User: The target is phytanoyl-CoA dioxygenase, from bacteria.
Target sequence: MRPDLGQRDLRFKPIDNSSPRKLTREQIDHYNEHGYIAPLDLFNEDEIAEQRAYFDVLLEKLMRTNDGRNQYAINCYQARCRGIWDLATHPKVLDYVQDILGPDIVCWATHYFCKLGQDELIVPWHQDGSYWGVTPARTVTVWLAIDDADEDNGAMKFLPGTHTMELLDWQEHEGPAALPQEIISTDKLGEPVYDVLKAGQFSLHADMLVHGSDANTSGRRRCGMTLRYFPPYVRRSCDFALDPIIARGTDPENYWQHNPRPDGDDLSPK
Starting binder, 74 residues: MKLTKEEIEEFAEELDEIMEKYGSMSMNEEKKEEIRKLAKKFGMSRKTAFRIVMMAIFLNYDELDVTREVIKNS

The two are predicted to dock like this:
Amino acid sequence: MRPDLGQRDLRFKPIDNSSPRKLTREQIDHYNEHGYIAPLDLFNEDEIAEQRAYFDVLLEKLMRTNDGRNQYAINCYQARCRGIWDLATHPKVLDYVQDILGPDIVCWATHYFCKLGQDELIVPWHQDGSYWGVTPARTVTVWLAIDDADEDNGAMKFLPGTHTMELLDWQEHEGPAALPQEIISTDKLGEPVYDVLKAGQFSLHADMLVHGSDANTSGRRRCGMTLRYFPPYVRRSCDFALDPIIARGTDPENYWQHNPRPDGDDLSPK
Amino acid sequence: MKLTKEEIEEFAEELDEIMEKYGSMSMNEEKKEEIRKLAKKFGMSRKTAFRIVMMAIFLNYDELDVTREVIKNS
């Protein structure tokens, strides 16, 4: 029986790095056992304020088009928006990612996840890799807190250890939600852990880790930036275009077409 | 399940109209009901239709290209 979206290997491969440069060995062991690492420090107050200002400018530009797109529509613009490209290739980010993936790093997707204040939509328990057309499952996601994230404003929550379960059964979520997928049964998958982050901190998580988020019932915005990376031996399992960046090192087989740094910020529909 | 080229194009166009009507990411009940009806019209499972929706939203992909690839691999 073929897996969905072509032949895919969704098995988690434990990270074999005995000499990490930015992470500790205990953090690597935690990633392997639980599927995430959080919190991690990345940017100081001035640096994250600059990232927030950049997002705010992009959002304002998008909303002024009045073309029906909302704050979630700034996804996969890393080849068209200079500040997104610069973040995706940022040495501070890549030094951590290299401890997971090794020296050759492709950024293949980026997406701002901005829950506005008093947004009652949830994100049900889901696995990101379930709908990705890539194989094998070797993506690490950086989730950078642009704004503070806590339980009151809809921080992510994880089910630790579920990253090793491959594709779990899912169904259409009944009721309002930001995402239509929900894992059918999670009550035997352990206790959730909330990804509480101050602005400028980030988390790392594996592509098959079950996660979600509660409603943002506060008046405080919660914006995070996802940066998705894999090693260059990962392949498409389905035939559609991506906008990859060879963020560090090389792609020895020249499979991924590198996108150069854009000249400005182009938010025209893709 | 096999759809003709014309059926794939029609599904993708109708899905795009639904997504524009209700916004690109929010899954309110009215939007989901229209997607369910569209899936039924083409003899498509709900799971397949919502997989297309998730890929189109999260990869910022053209609904036609996503529909084509998902149907090919279903």
All structures and binding outcomes here are computed, not measured, so experiments might disagree.

User: Step one makes four mutations to the parent, meaning the best design so far: Ser26Arg, Phe50Arg, Met54Gln and Phe58Trp. Ser26, in a loop, hardly meets the target. The others are in the third helix: Phe50 packs on the target's Glu172 and Pro180, Met54 on Tyr131, Trp170, Leu179, Pro180 and Gln181, and Phe58 on His111, Phe113, Tyr131 and Leu179. Is this set predicted to raise, lower or preserve binding?

Reply: It is predicted to lower it, so the parent stays. Arg50 gains a salt bridge with Glu172 and Arg26 reaches Leu121. But Gln54 loses Trp170 and Leu179, while Trp58 swaps His111 and Phe113 for His126. Probably the new charge pair doesn't repay the lost nonpolar packing, though the four mutations can't be separated.

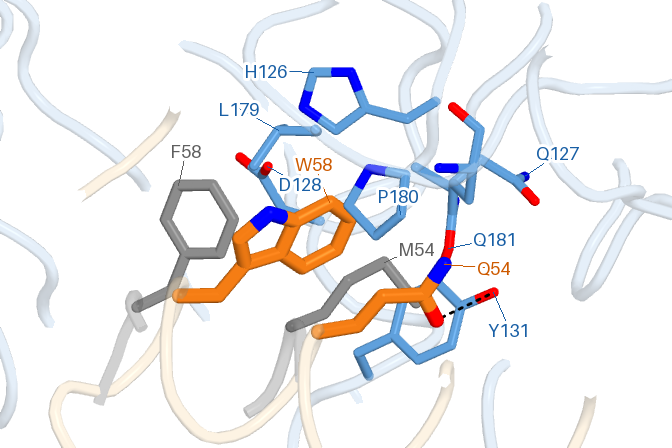
Phe58Trp and Met54Gln beside the target's His126, Tyr131, Leu179 and Gln181, with the old side chains gray, the new ones orange and the target blue. The close-ups each come from a single predicted structure, whose polar contacts are dashed; the discussion ignores those that don't recur across predictions.

User: Next is Glu69Arg alone, in the fourth helix. Glu69 packs on the target's Cys238, Asp239 and Phe240, and its side chain hydrogen-bonds to the backbone of Asp239, whose own negative charge is close by. After this mutation, does predicted binding go down?

Reply: No, it stays about level, and the parent is kept. Arg69 still hydrogen-bonds to Asp239's backbone and packs on Asp239 and Phe240, but leaves Cys238. Relief from the like charge may be offset by that lost packing.

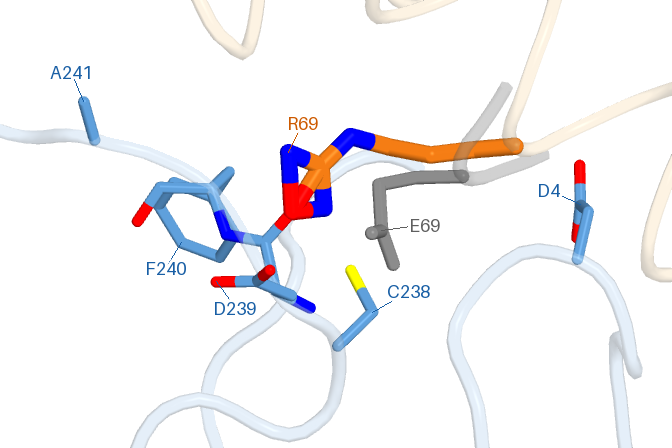
Glu69Arg near the target's Cys238, Asp239 and Phe240.

User: Claim: the Arg36Glu, Ile57Leu variant is a better predicted binder than the parent. Arg36, in the second helix, packs on the target's Glu172 and forms a salt bridge with it. Ile57, in the third, contributes a backbone hydrogen bond to Asn75. Agree or disagree?

Reply: Disagree; it is predicted to bind worse, and the parent stands. Glu36 has no steady contact with the target, while Leu57 keeps the backbone hydrogen bond. The likely reason is charge: Glu36 can't pair with Glu172, which is also negative. Still, the two mutations came together.

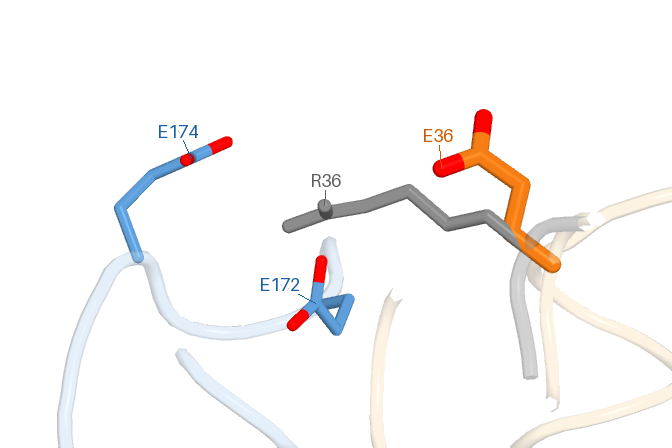
Arg36Glu facing the target's Glu172 and Glu174.

User: Now Ser26Trp, Met54Lys, Glu69Ser and Asn73Met together. The old contacts of 26, 54 and 69 are as before; Asn73, in the fourth helix, packs on the target's Leu5 and Gly6. Is that a gain or a loss for predicted binding, in your view?

Reply: Seemingly a loss, and a large one, so the parent is unchanged. Trp26 packs on Leu121, and Met73 adds Asp4 and Cys238. Lys54 gains a hydrogen bond to Gln181 but drops Trp170 and Pro180; Ser69 keeps its bond to Asp239's backbone but no longer packs on Phe240. Lost packing at 54 and 69 may matter most, but no single mutation can be blamed.

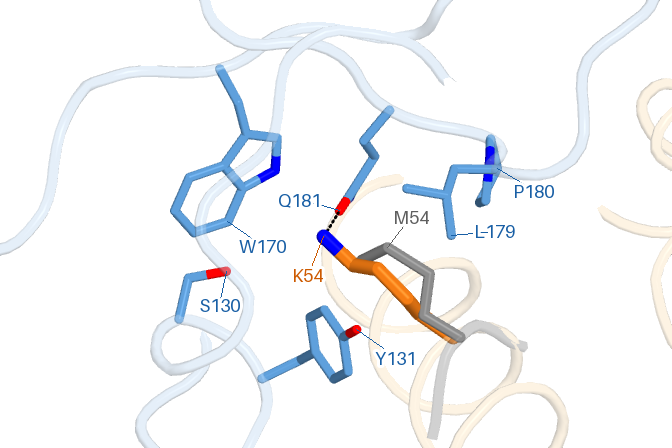
Met54Lys among the target's Tyr131, Trp170, Leu179, Pro180 and Gln181.

User: Consider Met27Leu, a single loop mutation. Met27 shares a backbone-to-backbone hydrogen bond with the target's Ala177 and packs on Pro180. Does predicted binding rise, fall or hold?

Reply: It holds, so the parent stays in place. Leu27 keeps the backbone bond and packs on both Leu179 and Pro180. That suits a swap between two nonpolar side chains of similar size.

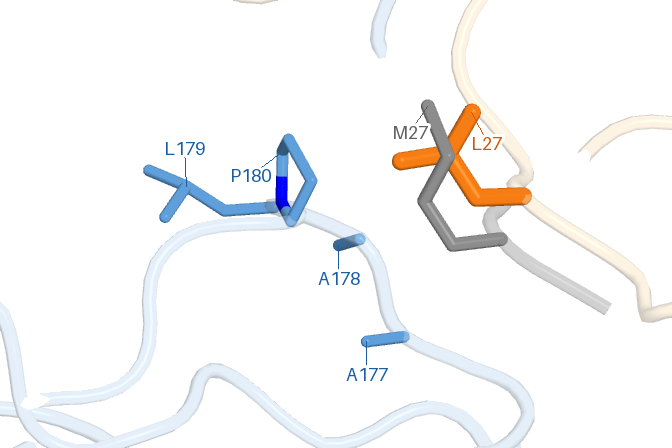
Met27Leu against the target's Ala177, Ala178, Leu179 and Pro180.

User: Met54Phe and Glu69Met come next, at two sites already described. Does this pair make predicted binding go down?

Reply: Yes, it goes down, and the parent is retained. Phe54 picks up His126 but loses Trp170 and Gln181. Met69 still packs on Cys238 and Phe240 but gives up the hydrogen bond to Asp239's backbone. Fewer useful contacts at both sites could explain it; which site matters more is unknown.

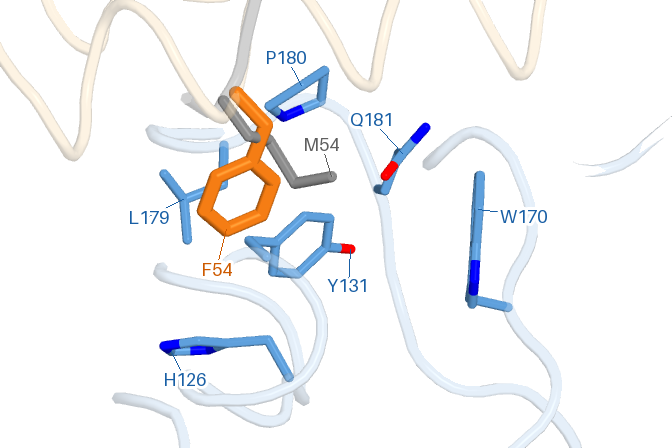
Met54Phe beside the target's His126, Tyr131, Trp170, Leu179 and Pro180.

User: Claim: Arg51Tyr, alone, gives a better predicted binder than the parent. Arg51, in the third helix, has a salt bridge with the target's Asp4 and packs on Leu5 and Trp170. Agree or disagree?

Reply: Agree; it is predicted to bind better and becomes the new parent. Tyr51 gives up the salt bridge but packs on Pro3, Asp4, Leu5, Tyr131 and Trp170, and its side chain hydrogen-bonds to Ser130's backbone. A flat aromatic ring probably suits this largely nonpolar, aromatic patch better than a charge does.

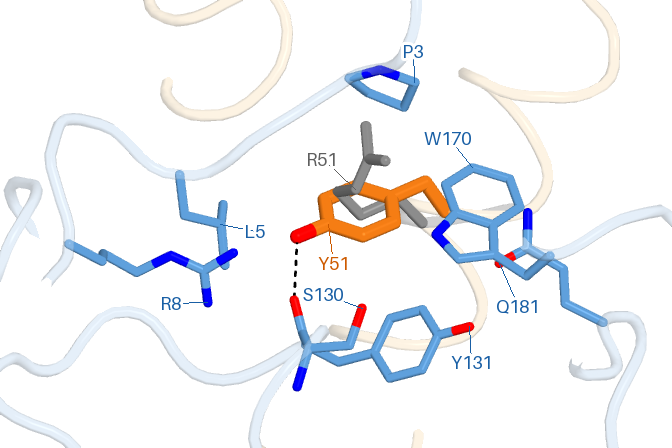
Arg51Tyr near the target's Pro3, Leu5, Ser130, Tyr131 and Trp170.

User: On that parent, four mutations: Ser24Leu, Met25Phe and Met27Tyr in the loop, and Asn73Tyr in the fourth helix. Ser24 makes a backbone hydrogen bond to the target's Asn70 and packs on Tyr72. Met25 packs on Tyr72, Phe113 and Ala178; Met27 packs on Leu179 and Pro180 beside its backbone bond to Ala177. Asn73 packs on Leu5 and Gly6 and hydrogen-bonds to Gly6's backbone. Would you call it a gain or a loss for predicted binding?

Reply: Seemingly a gain, and this variant is carried forward. Both loop backbone bonds survive. Leu24 adds Ala73, Phe25 adds His111 and Leu179, Tyr27 adds Ala178, and Tyr73 trades its hydrogen bond for packing on Cys238. More nonpolar contact is the likely reason, shared among four mutations.

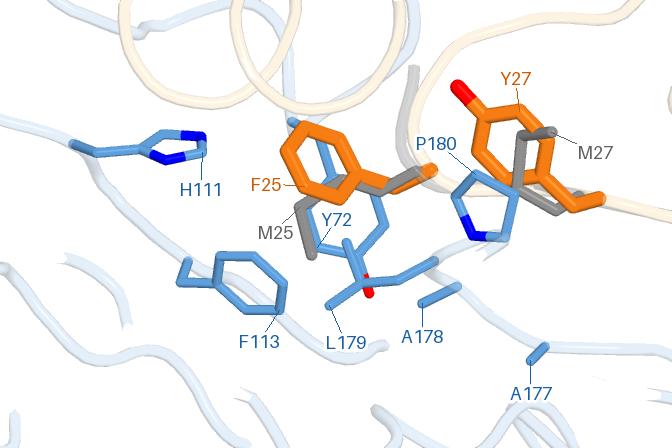
Met25Phe and Met27Tyr against the target's Tyr72, His111, Phe113, Ala178, Leu179 and Pro180.

User: Consider Arg46Gln, Lys47Glu, Tyr51Asn and Tyr73Phe. In the third helix, Arg46 has a salt bridge with the target's Glu172, Lys47 packs on Trp170 and hydrogen-bonds to its backbone, and Tyr51 holds the patch described earlier. Tyr73 packs on Leu5, Gly6 and Cys238. Is predicted binding raised, lowered or preserved?

Reply: Lowered; the parent remains. Gln46 only grazes Glu172, and Glu47 leaves Trp170 for Met1. Asn51 keeps Pro3 and gains a hydrogen bond to Gln181, but loses Leu5, Tyr131 and Trp170. Phe73 keeps its contacts and adds Asp4. Losing a charge pair and aromatic packing together probably costs the most, though the shares are unknown.

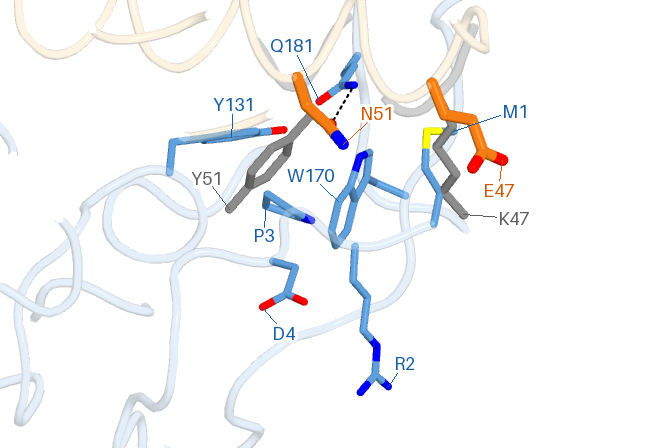
Tyr51Asn and Lys47Glu near the target's Met1, Pro3, Tyr131, Trp170 and Gln181.

User: Met55Ile and Tyr61Ile now. Met55, in the third helix, packs on the target's Leu5 and Phe240; Tyr61, in the loop after it, packs on Phe240 and Leu242. Does predicted binding go down after these mutations?

Reply: No, it goes up instead, and this variant is the new parent. Ile55 adds Tyr131, while Ile61 keeps Phe240 and loses Leu242. Both stay nonpolar, which fits the surface, but such small changes in contact don't really explain the gain.

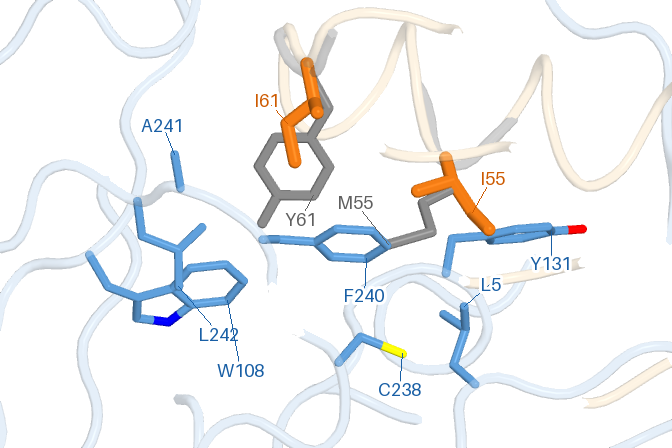
Met55Ile and Tyr61Ile around the target's Leu5, Tyr131, Phe240 and Leu242.

User: Claim: Arg36Gln with Tyr73Phe beats the parent in predicted binding. Arg36 still has its salt bridge with the target's Glu172, and Tyr73 packs on Asp4, Leu5 and Gly6. Agree or disagree?

Reply: Disagree; it is predicted to bind worse, and the parent holds. Gln36 has no lasting contact, whereas Phe73 keeps all of Tyr73's and adds Cys238. The lost salt bridge is the likelier cause, since Gln is uncharged, but the pair wasn't split.

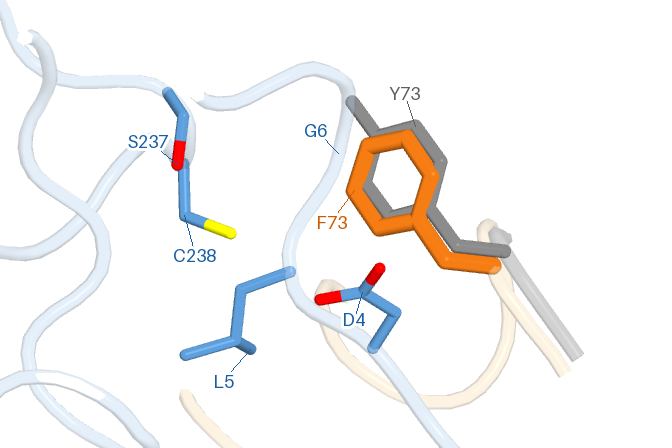
Tyr73Phe by the target's Asp4, Leu5, Gly6 and Cys238.

User: Then Tyr27Leu, Ile55Arg, Leu59Val and Val70Tyr. Tyr27 packs on the target's Ala178, Leu179 and Pro180, and Ile55 on Leu5, Tyr131 and Phe240. Leu59, in the third helix, packs on Trp108, Trp132 and Phe240; Val70, in the fourth, only skims Pro3, Asp4 and Leu5. Gain or loss for predicted binding, in your view?

Reply: Seemingly a loss, and a large one; the parent is kept. Leu27 loses Ala178 but keeps its backbone bond. Arg55 hydrogen-bonds to the backbones of Tyr131 and Trp132 yet leaves Phe240. Val59 loses Trp108 and gains Tyr131, and Tyr70 packs on Pro3. A charged side chain in the nonpolar site at 55 is a plausible culprit, not an isolated one.

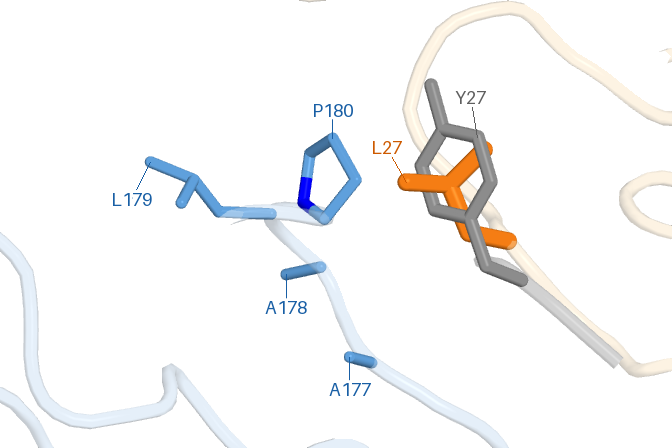
Tyr27Leu against the target's Ala177, Ala178, Leu179 and Pro180.

User: Consider Ile57Thr alone. Ile57 touches the target only through its backbone hydrogen bond to Asn75. Is predicted binding raised, lowered or preserved?

Reply: Preserved, more or less, so the parent doesn't change. Thr57 makes the same backbone bond. With no side-chain contact at stake, a smaller, more polar residue plausibly costs little.

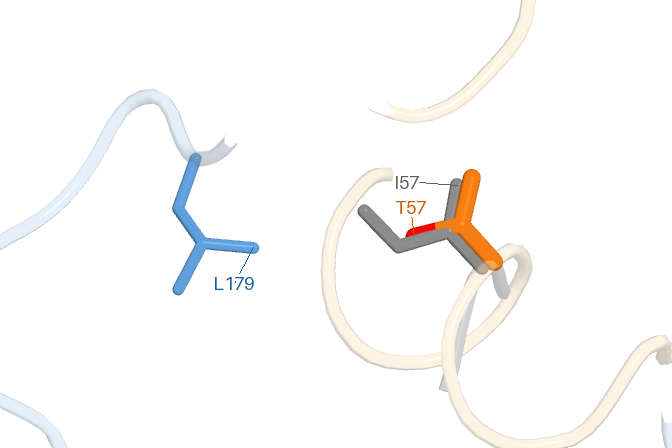
Ile57Thr near the target's Leu179.

User: Phe25Met, also alone, restores the starting residue at that loop position. Phe25 packs on the target's Tyr72, His111, Phe113 and Leu179. Does predicted binding go down?

Reply: No, it stays about level, and the parent is still the one to beat. Met25 keeps Tyr72 and Phe113 and exchanges His111 and Leu179 for Ala178. Either large nonpolar side chain seems to fill this site.

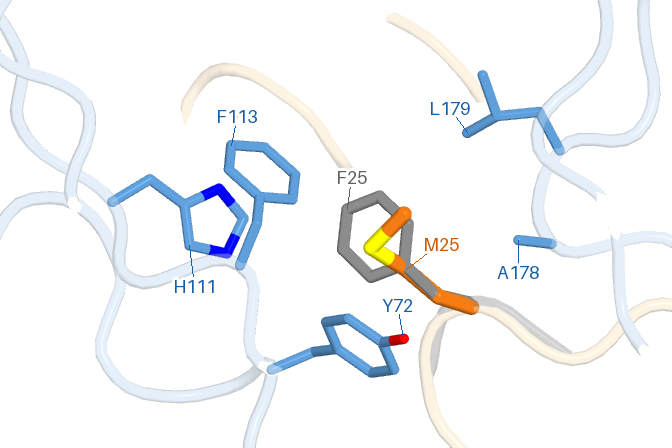
Phe25Met beside the target's Tyr72, His111, Phe113, Ala178 and Leu179.

User: Claim: Tyr27Phe, Tyr51Phe, Ile55Tyr and Ile61Leu together improve predicted binding over the parent. Tyr27 and Ile55 touch what they did before, Tyr51 has its packing and its hydrogen bond to the backbone of the target's Ser130, and Ile61 packs on Phe240. Agree or disagree?

Reply: Disagree; it's predicted to be about equal, and the parent stays. Phe27 and Leu61 keep their contacts, and Tyr55 adds Cys238. Phe51 loses the hydrogen bond and Asp4 but still packs on Pro3, Leu5, Tyr131 and Trp170. Perhaps packing counts for more than that hydrogen bond, though a gain elsewhere could hide a cost.

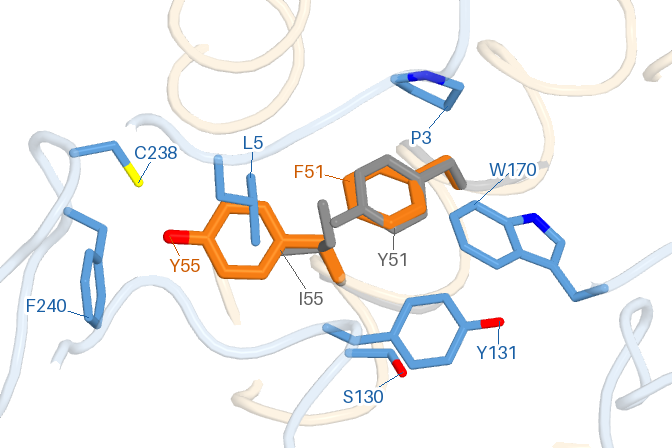
Tyr51Phe and Ile55Tyr near the target's Leu5, Ser130, Tyr131, Trp170, Cys238 and Phe240.

User: Which design is the best overall?

Reply: The one that took on Met55Ile and Tyr61Ile, on top of Arg51Tyr and the set Ser24Leu, Met25Phe, Met27Tyr and Asn73Tyr. It is predicted to bind far better than the start.
Final binder: MKLTKEEIEEFAEELDEIMEKYGLFSYNEEKKEEIRKLAKKFGMSRKTAFYIVMIAIFLNIDELDVTREVIKYS

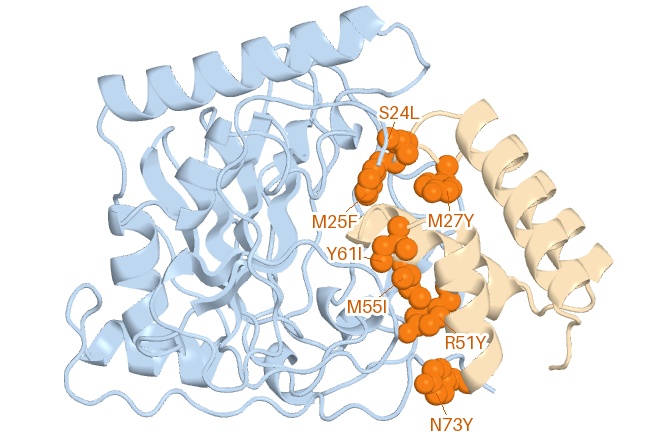
The whole final complex, with the target pale blue, the binder pale orange and the side chains that differ from the start shown as orange spheres.

User: So what does this target want from a binder?

Reply: The predictions favor an aromatic at 51, against the target's Leu5, Tyr131 and Trp170. Tyr51 is the clearest lesson, since it gained on its own; Phe51 held level within a set, and Asn51 appeared in a losing one.

Around it, they favor nonpolar side chains. Position 25 accepts Phe or Met, and 27 takes Met, Leu, Tyr or Phe with its backbone bond to Ala177 intact. Position 55 suits Ile or Tyr, while Arg55 belonged to a heavy loss. Met54 is best left alone: Gln, Lys and Phe all came in losing sets, though never by themselves.

Positive charge belongs opposite Glu172. Keep Arg36 and Arg46, and Lys47 at Trp170; every set that removed them lost, again with other mutations present. Positions 57 and 69 look more forgiving, as Ile57Thr and Glu69Arg each changed little alone.

Avoid negative charge facing Glu172, and avoid trading nonpolar packing for a lone new hydrogen bond or salt bridge: the sets that did so at 50, 54 and 55 were all predicted to bind worse.